Pairing a minibinder with a thioesterase strand

A β-strand at a protein's surface poses a double chemical problem. Its backbone amides and carbonyls need precisely aligned hydrogen-bond partners, while its side chains need neighbors of suitable shape and polarity. Here the target is a thioesterase superfamily protein from the PVC group, and the binder has 68 residues. Every structure and binding outcome below is computed, with nothing measured.

Target sequence: MAIIHTTQTRVRYGETDQMNTFYNAVALDWFEVGRNEALRSTGRPYTQWETDGIFLPVIEARIFYKGRANYDDLLDITATLTLEGRARLRAAVTITRPDHDGASVAEGYTIHALANPAGRPVRPPQWVTDLFTN

Starting binder: SFEEAERAFEAALERAQQGERVRLRMPADTFNEIFARAARRGLIVAGIQIVVRRNRENPVIVDVEIFR

In silico complex, binder last:
Amino acid sequence: MAIIHTTQTRVRYGETDQMNTFYNAVALDWFEVGRNEALRSTGRPYTQWETDGIFLPVIEARIFYKGRANYDDLLDITATLTLEGRARLRAAVTITRPDHDGASVAEGYTIHALANPAGRPVRPPQWVTDLFTN
Amino acid sequence: SFEEAERAFEAALERAQQGERVRLRMPADTFNEIFARAARRGLIVAGIQIVVRRNRENPVIVDVEIFR
Repeated sequence: MAIIHTTQTRVRYGETDQMNTFYNAVALDWFEVGRNEALRSTGRPYTQWETDGIFLPVIEARIFYKGRANYDDLLDITATLTLEGRARLRAAVTITRPDHDGASVAEGYTIHALANPAGRPVRPPQWVTDLFTN
Repeated sequence: SFEEAERAFEAALERAQQGERVRLRMPADTFNEIFARAARRGLIVAGIQIVVRRNRENPVIVDVEIFR
């Protein structure tokens, strides 16, 4: 079972000088936004996961660059979260520009280990499993 | 060195645009900085795919695969 959520954001300028790096860093930042908002939509935002002792370090990322996004463009960020294997979370993300006929900006995924605060892999606790088996 | 890794990454982007699949290995911090710098310079064009996998924990080393 998958958690699917779409959130919208605007391409930002001036938050940091890093605006000039935005193709790749911004795409990964947008992947993070989508993933975090998908978790929030379940009632357990990622900060609650960490409070509950579960960390999600990234072990793999794939980015497929499809088009540019300009300052102040509206973006649709759609994240699809699934549990994979015994202790992995996959976040598949697509990023599109709804005001430009849904033009694609980027897509890809991140794969996360479920880890304890010491950084060691753990099996998903029941409350995690419950989020995906509803 | 950082400079050598950066030249290799830039060459990998060009080779990937030509249809090659290129694999690199480097420290994660090095990759993150090189990646950000290439993006800022507009070197990562549409059609390129980049896959980054953690290979080692201490220091964190990543395998980077670049292709179309």

The binder's second strand, Gly47 to Arg54, pairs with the target strand running from Ile59 to Tyr65. Phe35, on the binder's second helix, rests against target Ile63 and Tyr65. Each variant makes one swap in the reference, the best design so far.

Q: Does R40E, in the binder's second helix, compromise predicted binding?

A: Yes, predicted binding is compromised. Arg40 has no steady partner, whereas Glu40 lies against target Tyr23. Elsewhere, though, binder Phe35 leaves target Ile63, and binder Arg54 loses a hydrogen bond to the target's Val58 backbone. The charge reversal may be unwelcome, but these contacts do not establish why.

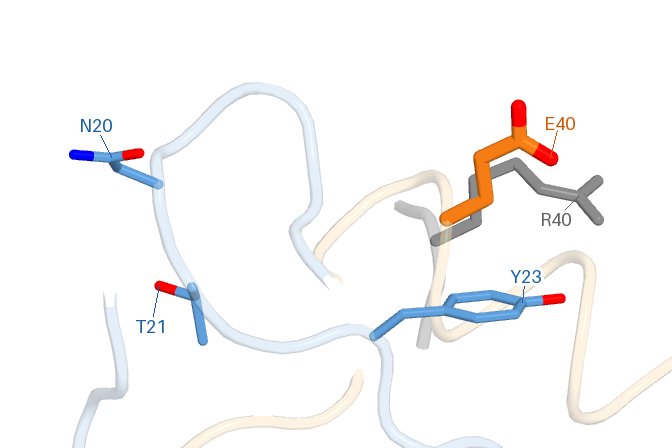
R40E near target Asn20, Thr21 and Tyr23, with the old side chain gray, the new one orange and target residues blue. Dashes in these pictures mark polar contacts in a single prediction; some don't hold up in repeat predictions, and the text doesn't count them.

Q: Compared with the reference, does I48L, in the pairing strand, improve modelled binding?

A: No, modelled binding is on a par. Either residue bonds to target Tyr65 through the backbone. Binder Ile50 gains packing on Tyr65, while the same Phe35 and Arg54 contacts disappear as with R40E, so those losses alone probably do not explain that earlier decline.

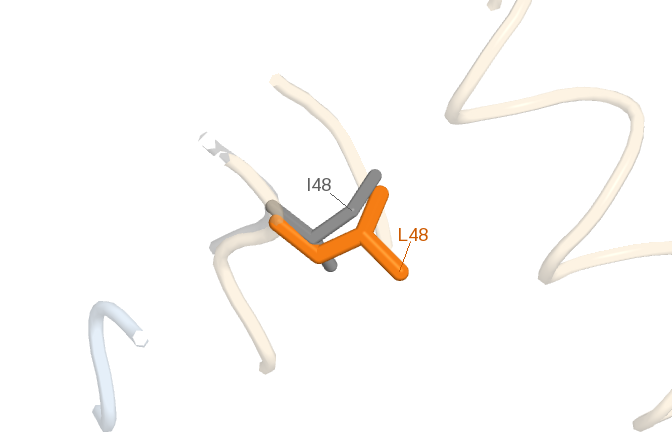
I48L, with no target residue close enough to be drawn.

Q: Following V52P, farther along that strand, how does the binder compare?

A: It is predicted to bind far worse, and the model cannot place it reliably. Val52 pairs with the backbone of target Ala61. Proline lacks an amide hydrogen and restricts backbone shape, so it probably breaks the pairing.

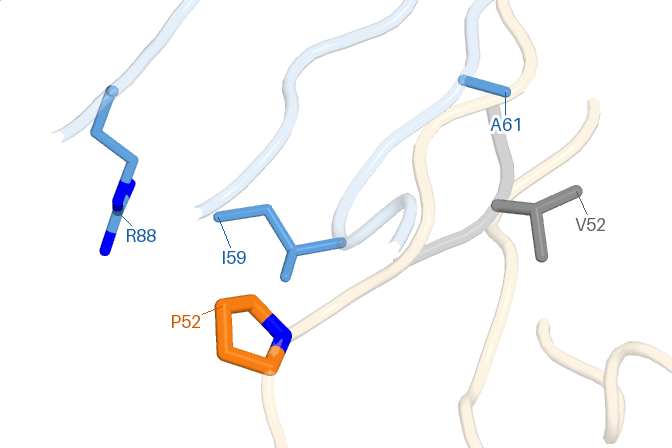
V52P laid onto the earlier design's pose, near target Ile59, Ala61 and Arg88.

Q: Would V52I disrupt binding?

A: No, it enhances predicted binding, and this variant becomes the reference. Ile52 preserves the backbone bond to target Ala61, and binder Arg40 now meets target Tyr23. Isoleucine shares valine's strand-friendly branching, and its extra carbon may fill space better, although no new contact at position 52 confirms this.

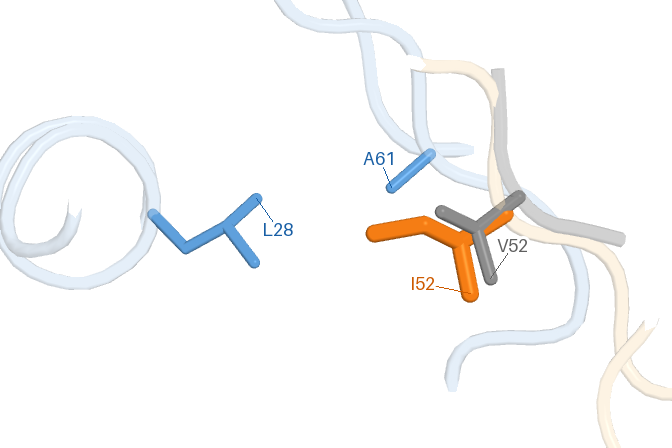
V52I near target Leu28 and Ala61.

Q: How does Q49F, also in the pairing strand, affect the binder?

A: In the prediction, it underperforms the reference. Gln49 hydrogen-bonds to target Arg62 and lies against target Phe64. Phenylalanine touches both but cannot make that hydrogen bond, and the added packing apparently fails to compensate.

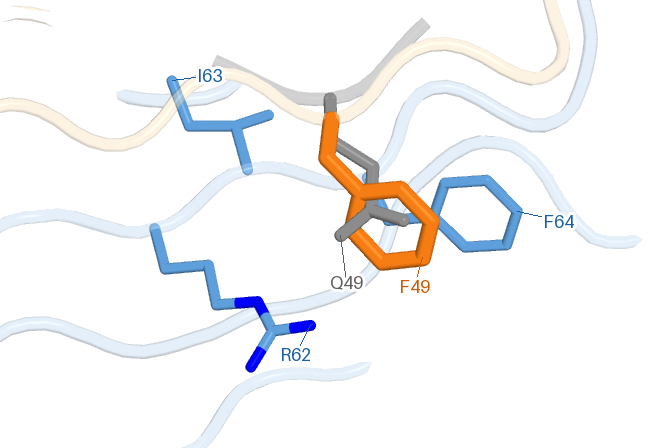
Q49F beside target Arg62, Ile63 and Phe64.

Q: With R41Y in its second helix, would the binder hold on more firmly?

A: No, it is expected to hold about as firmly as before. Neither Arg41 nor Tyr41 finds a lasting partner on the target, so the ring seems to have little to contribute.

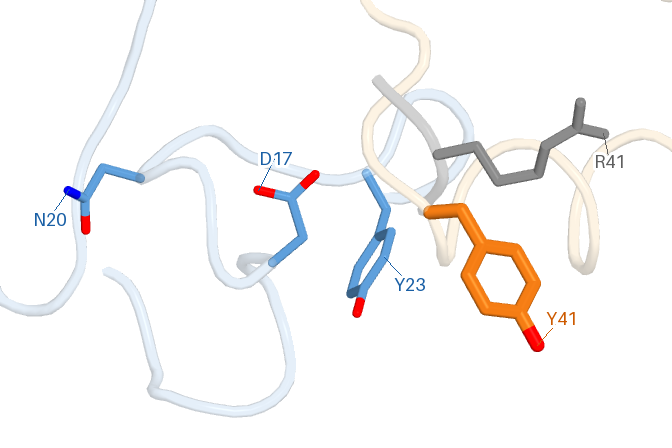
R41Y near target Asp17, Asn20 and Tyr23.

Q: Does A36E, in the same helix, compromise binding?

A: No, computed binding is intact. Ala36 only grazes target Ala25, and glutamate does likewise, suggesting room for a longer, charged side chain but little reward.

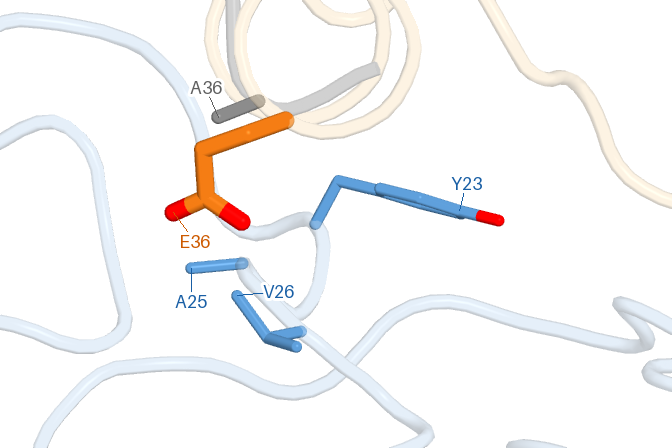
A36E near target Tyr23, Ala25 and Val26.

Q: Does R54N, at the end of the paired stretch, improve binding over the reference?

A: No, predicted binding is level. The shorter Asn54 gives up arginine's packing on target Ile59 but retains the backbone bond to it, which appears to be the part that matters.

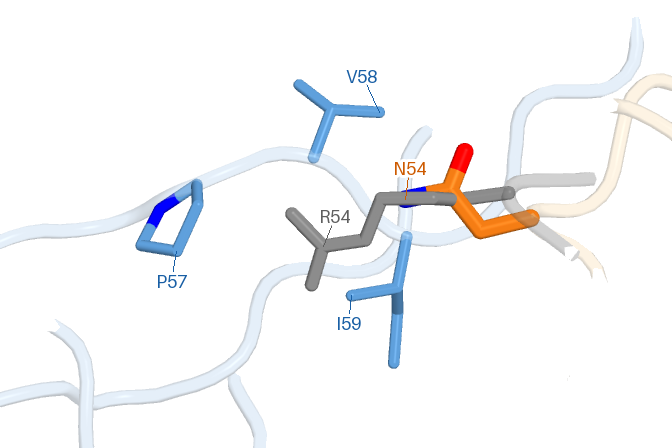
R54N beside target Pro57, Val58 and Ile59.

Q: Following Q49L, how does the binder compare?

A: It binds worse than the reference in the model. Leu49 still touches target Phe64 but loses glutamine's hydrogen bond to Arg62, and binder Ala39 and Arg40 come away from target Tyr23. Both nonpolar replacements sacrifice that hydrogen bond, pointing to it as the likely common cause.

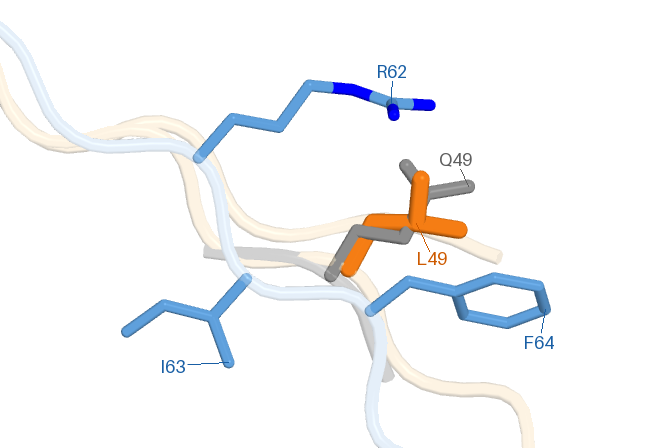
Q49L beside target Arg62, Ile63 and Phe64.

Q: Would R41I disrupt binding?

A: No, predicted binding looks undisturbed. Like arginine and tyrosine, isoleucine makes no persistent target contact here. Position 41 seems indifferent to charge and shape.

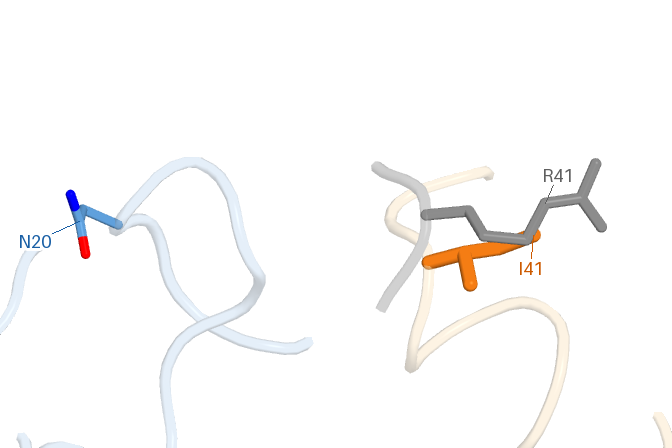
R41I near target Asn20.

Q: How does R40A affect the binder?

A: It probably matches the reference in predicted binding. Arg40's packing on target Tyr23 gives way to a glancing contact between Ala40 and target Thr16. The binder shifts, its Ala39 leaving Tyr23 while its Asn32 meets target Thr21 and Phe22 and hydrogen-bonds to the Phe22 backbone. These gains may offset the losses, making arginine dispensable.

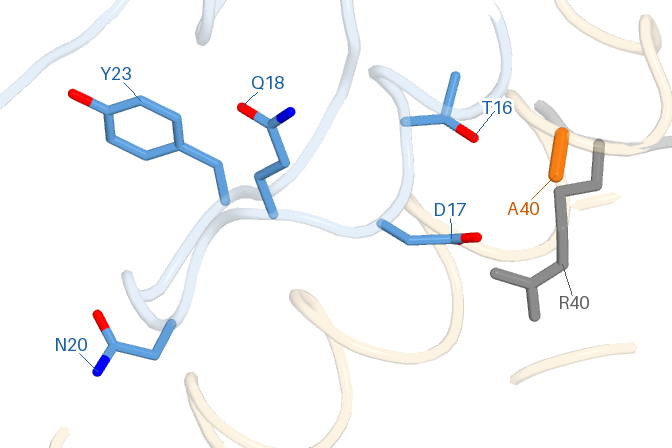
R40A near target Thr16, Asp17, Gln18, Asn20 and Tyr23.

Q: With A39G in its second helix, would the binder hold on more firmly?

A: Yes, it is predicted to hold more firmly, and this variant, carrying V52I too, becomes the reference. Ala39 packs against target Tyr23 and Ala25, whereas Gly39 merely brushes Asp17 and Asn24. Glycine usually costs helix stability, but removing the methyl group may let this helix settle better against the target loop. The contacts alone do not explain the gain.

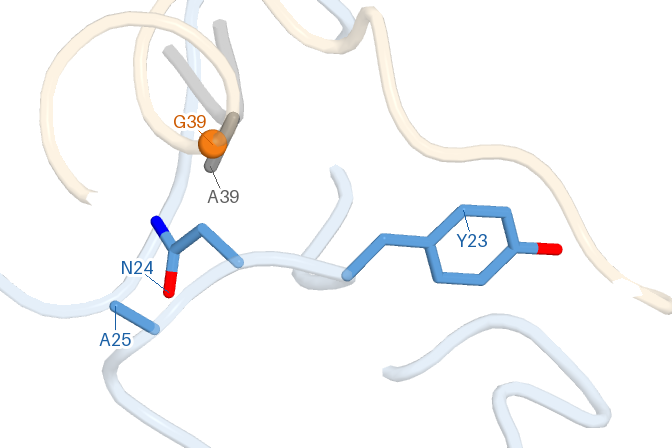
A39G near target Tyr23, Asn24 and Ala25.

Q: Does A46I, in the loop before the pairing strand, compromise binding?

A: Yes, predicted binding falls sharply. Ala46 rests on target Lys66, but Ile46 instead bonds to the Tyr65 backbone in a shifted pose. Binder Val45 picks up target Asn24 and Tyr65, while binder Phe35 loses Ile63 and Tyr65, and binder Ile44 also loses Tyr65. Binder Arg21 ends up near the like-charged target Arg62. The bulky, branched side chain plausibly upsets the alignment of the strands.

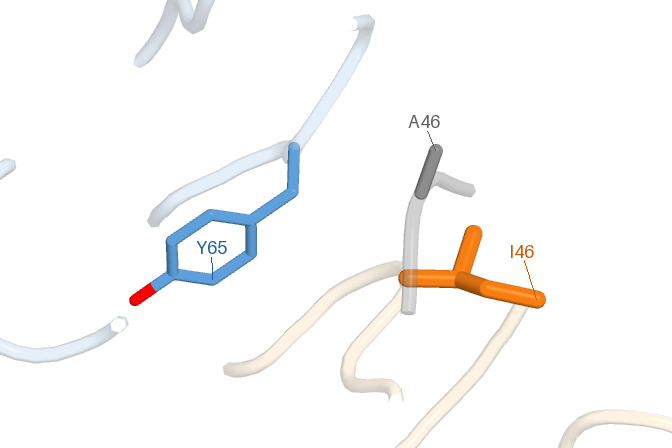
A46I near target Tyr65, with the old binder laid onto the new pose.

Q: Does A36E improve binding now that the reference carries Gly39?

A: No, computed binding is again on a par. Glu36 skims target Tyr23 as well as the Ala25 that alanine grazes. Binder Arg40 gains a hydrogen bond to Tyr23, without evident benefit.

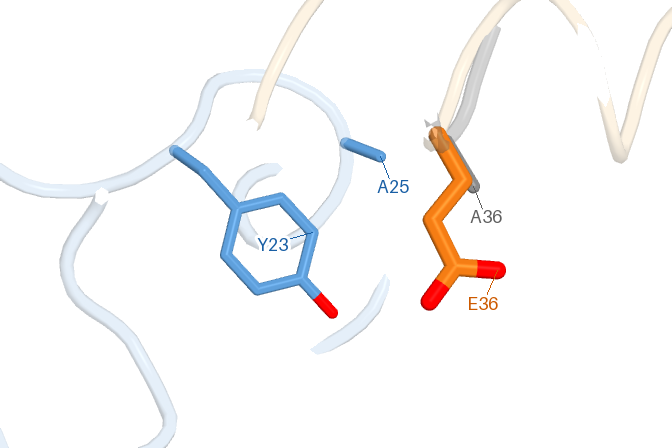
A36E near target Tyr23 and Ala25.

Q: Following R54Q, how does the binder compare?

A: It is predicted to bind comparably. Gln54 keeps both the backbone bond and the packing that arginine makes with target Ile59. As with asparagine, the positive charge appears unnecessary.

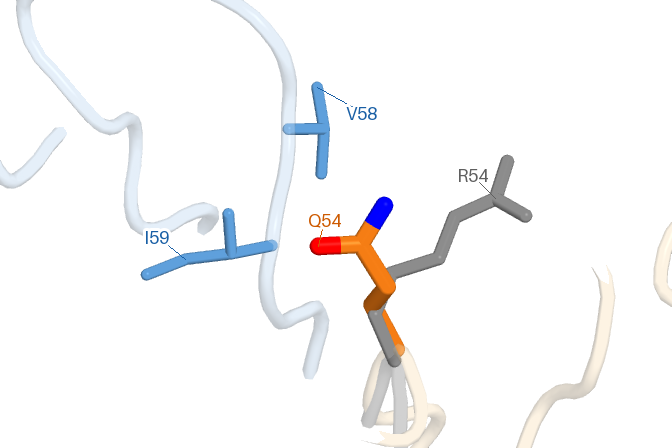
R54Q beside target Val58 and Ile59.

Q: Would A46D disrupt binding?

A: No, modelled binding looks undisturbed. Asp46 maintains alanine's contact with target Lys66 and also reaches Gly67. The position can therefore accept more than a methyl group, suggesting that isoleucine's trouble lies in its shape or greasiness.

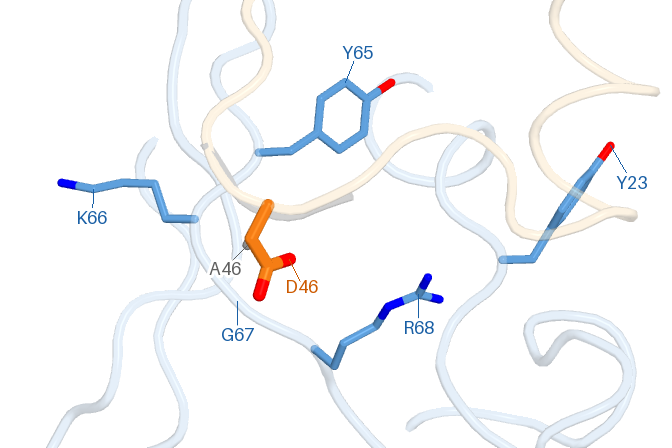
A46D near target Tyr23, Tyr65, Lys66, Gly67 and Arg68.

Q: How does R53K, in the pairing strand, affect the binder?

A: Its predicted binding probably matches the reference. Lys53 still lies against target Glu60 but lacks arginine's salt bridge, and binder Phe35 slips off target Tyr65. The ion pair seems to add little, perhaps because water competes for the charges.

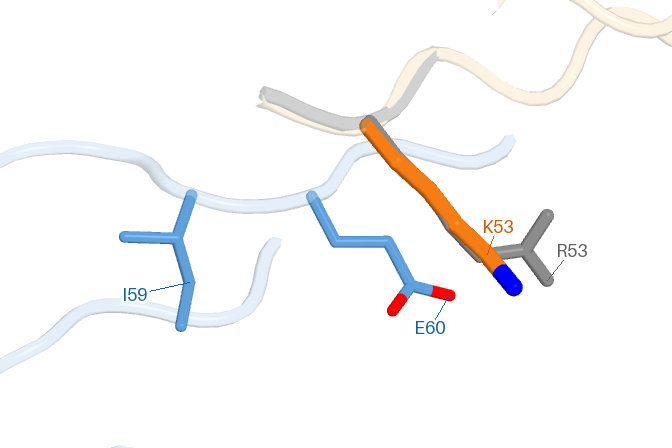
R53K beside target Ile59 and Glu60.

The best design overall carries V52I and A39G. It is predicted to bind far better than the starting design, with a confidently modelled interface.

Final binder: SFEEAERAFEAALERAQQGERVRLRMPADTFNEIFARAGRRGLIVAGIQIVIRRNRENPVIVDVEIFR

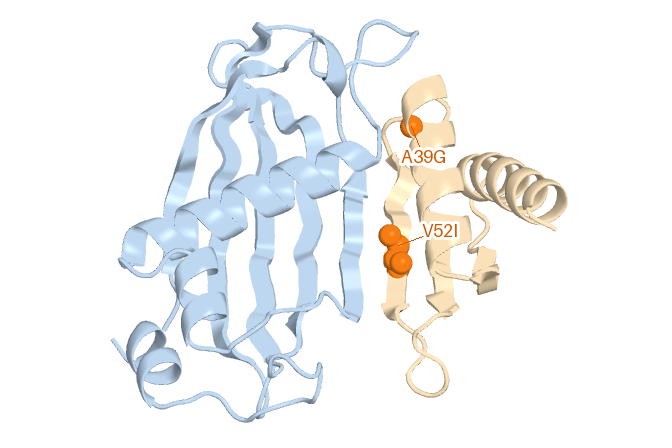
The final complex, with the target pale blue, the binder pale orange and the side chains that differ from the start as orange spheres.

For this target, the predictions favor an unbroken strand pairing, with the backbones of binder Gly47, Ile48, Ile50, Ile52 and Arg54 bonding to target Tyr65, Ile63, Ala61 and Ile59. Position 52 does best with isoleucine among the residues tried, and position 49 prefers glutamine, which can hydrogen-bond to target Arg62 while touching Phe64. Binder Phe35, Ile44 and Ile50 provide nonpolar cover for target Tyr65, with Phe35 also reaching Ile63 and Ala25, though only its neighbors, and not these three residues themselves, are varied here.

In the helix, the predictions favor glycine over alanine at 39, and the final design's Arg40 bonds backbone to backbone with target Gln18. Position 46 accepts alanine or aspartate, while 36, 41, 48, 53 and 54 tolerate the swaps tried. The predictions advise against proline at 52, isoleucine at 46, nonpolar side chains at 49 and glutamate at 40.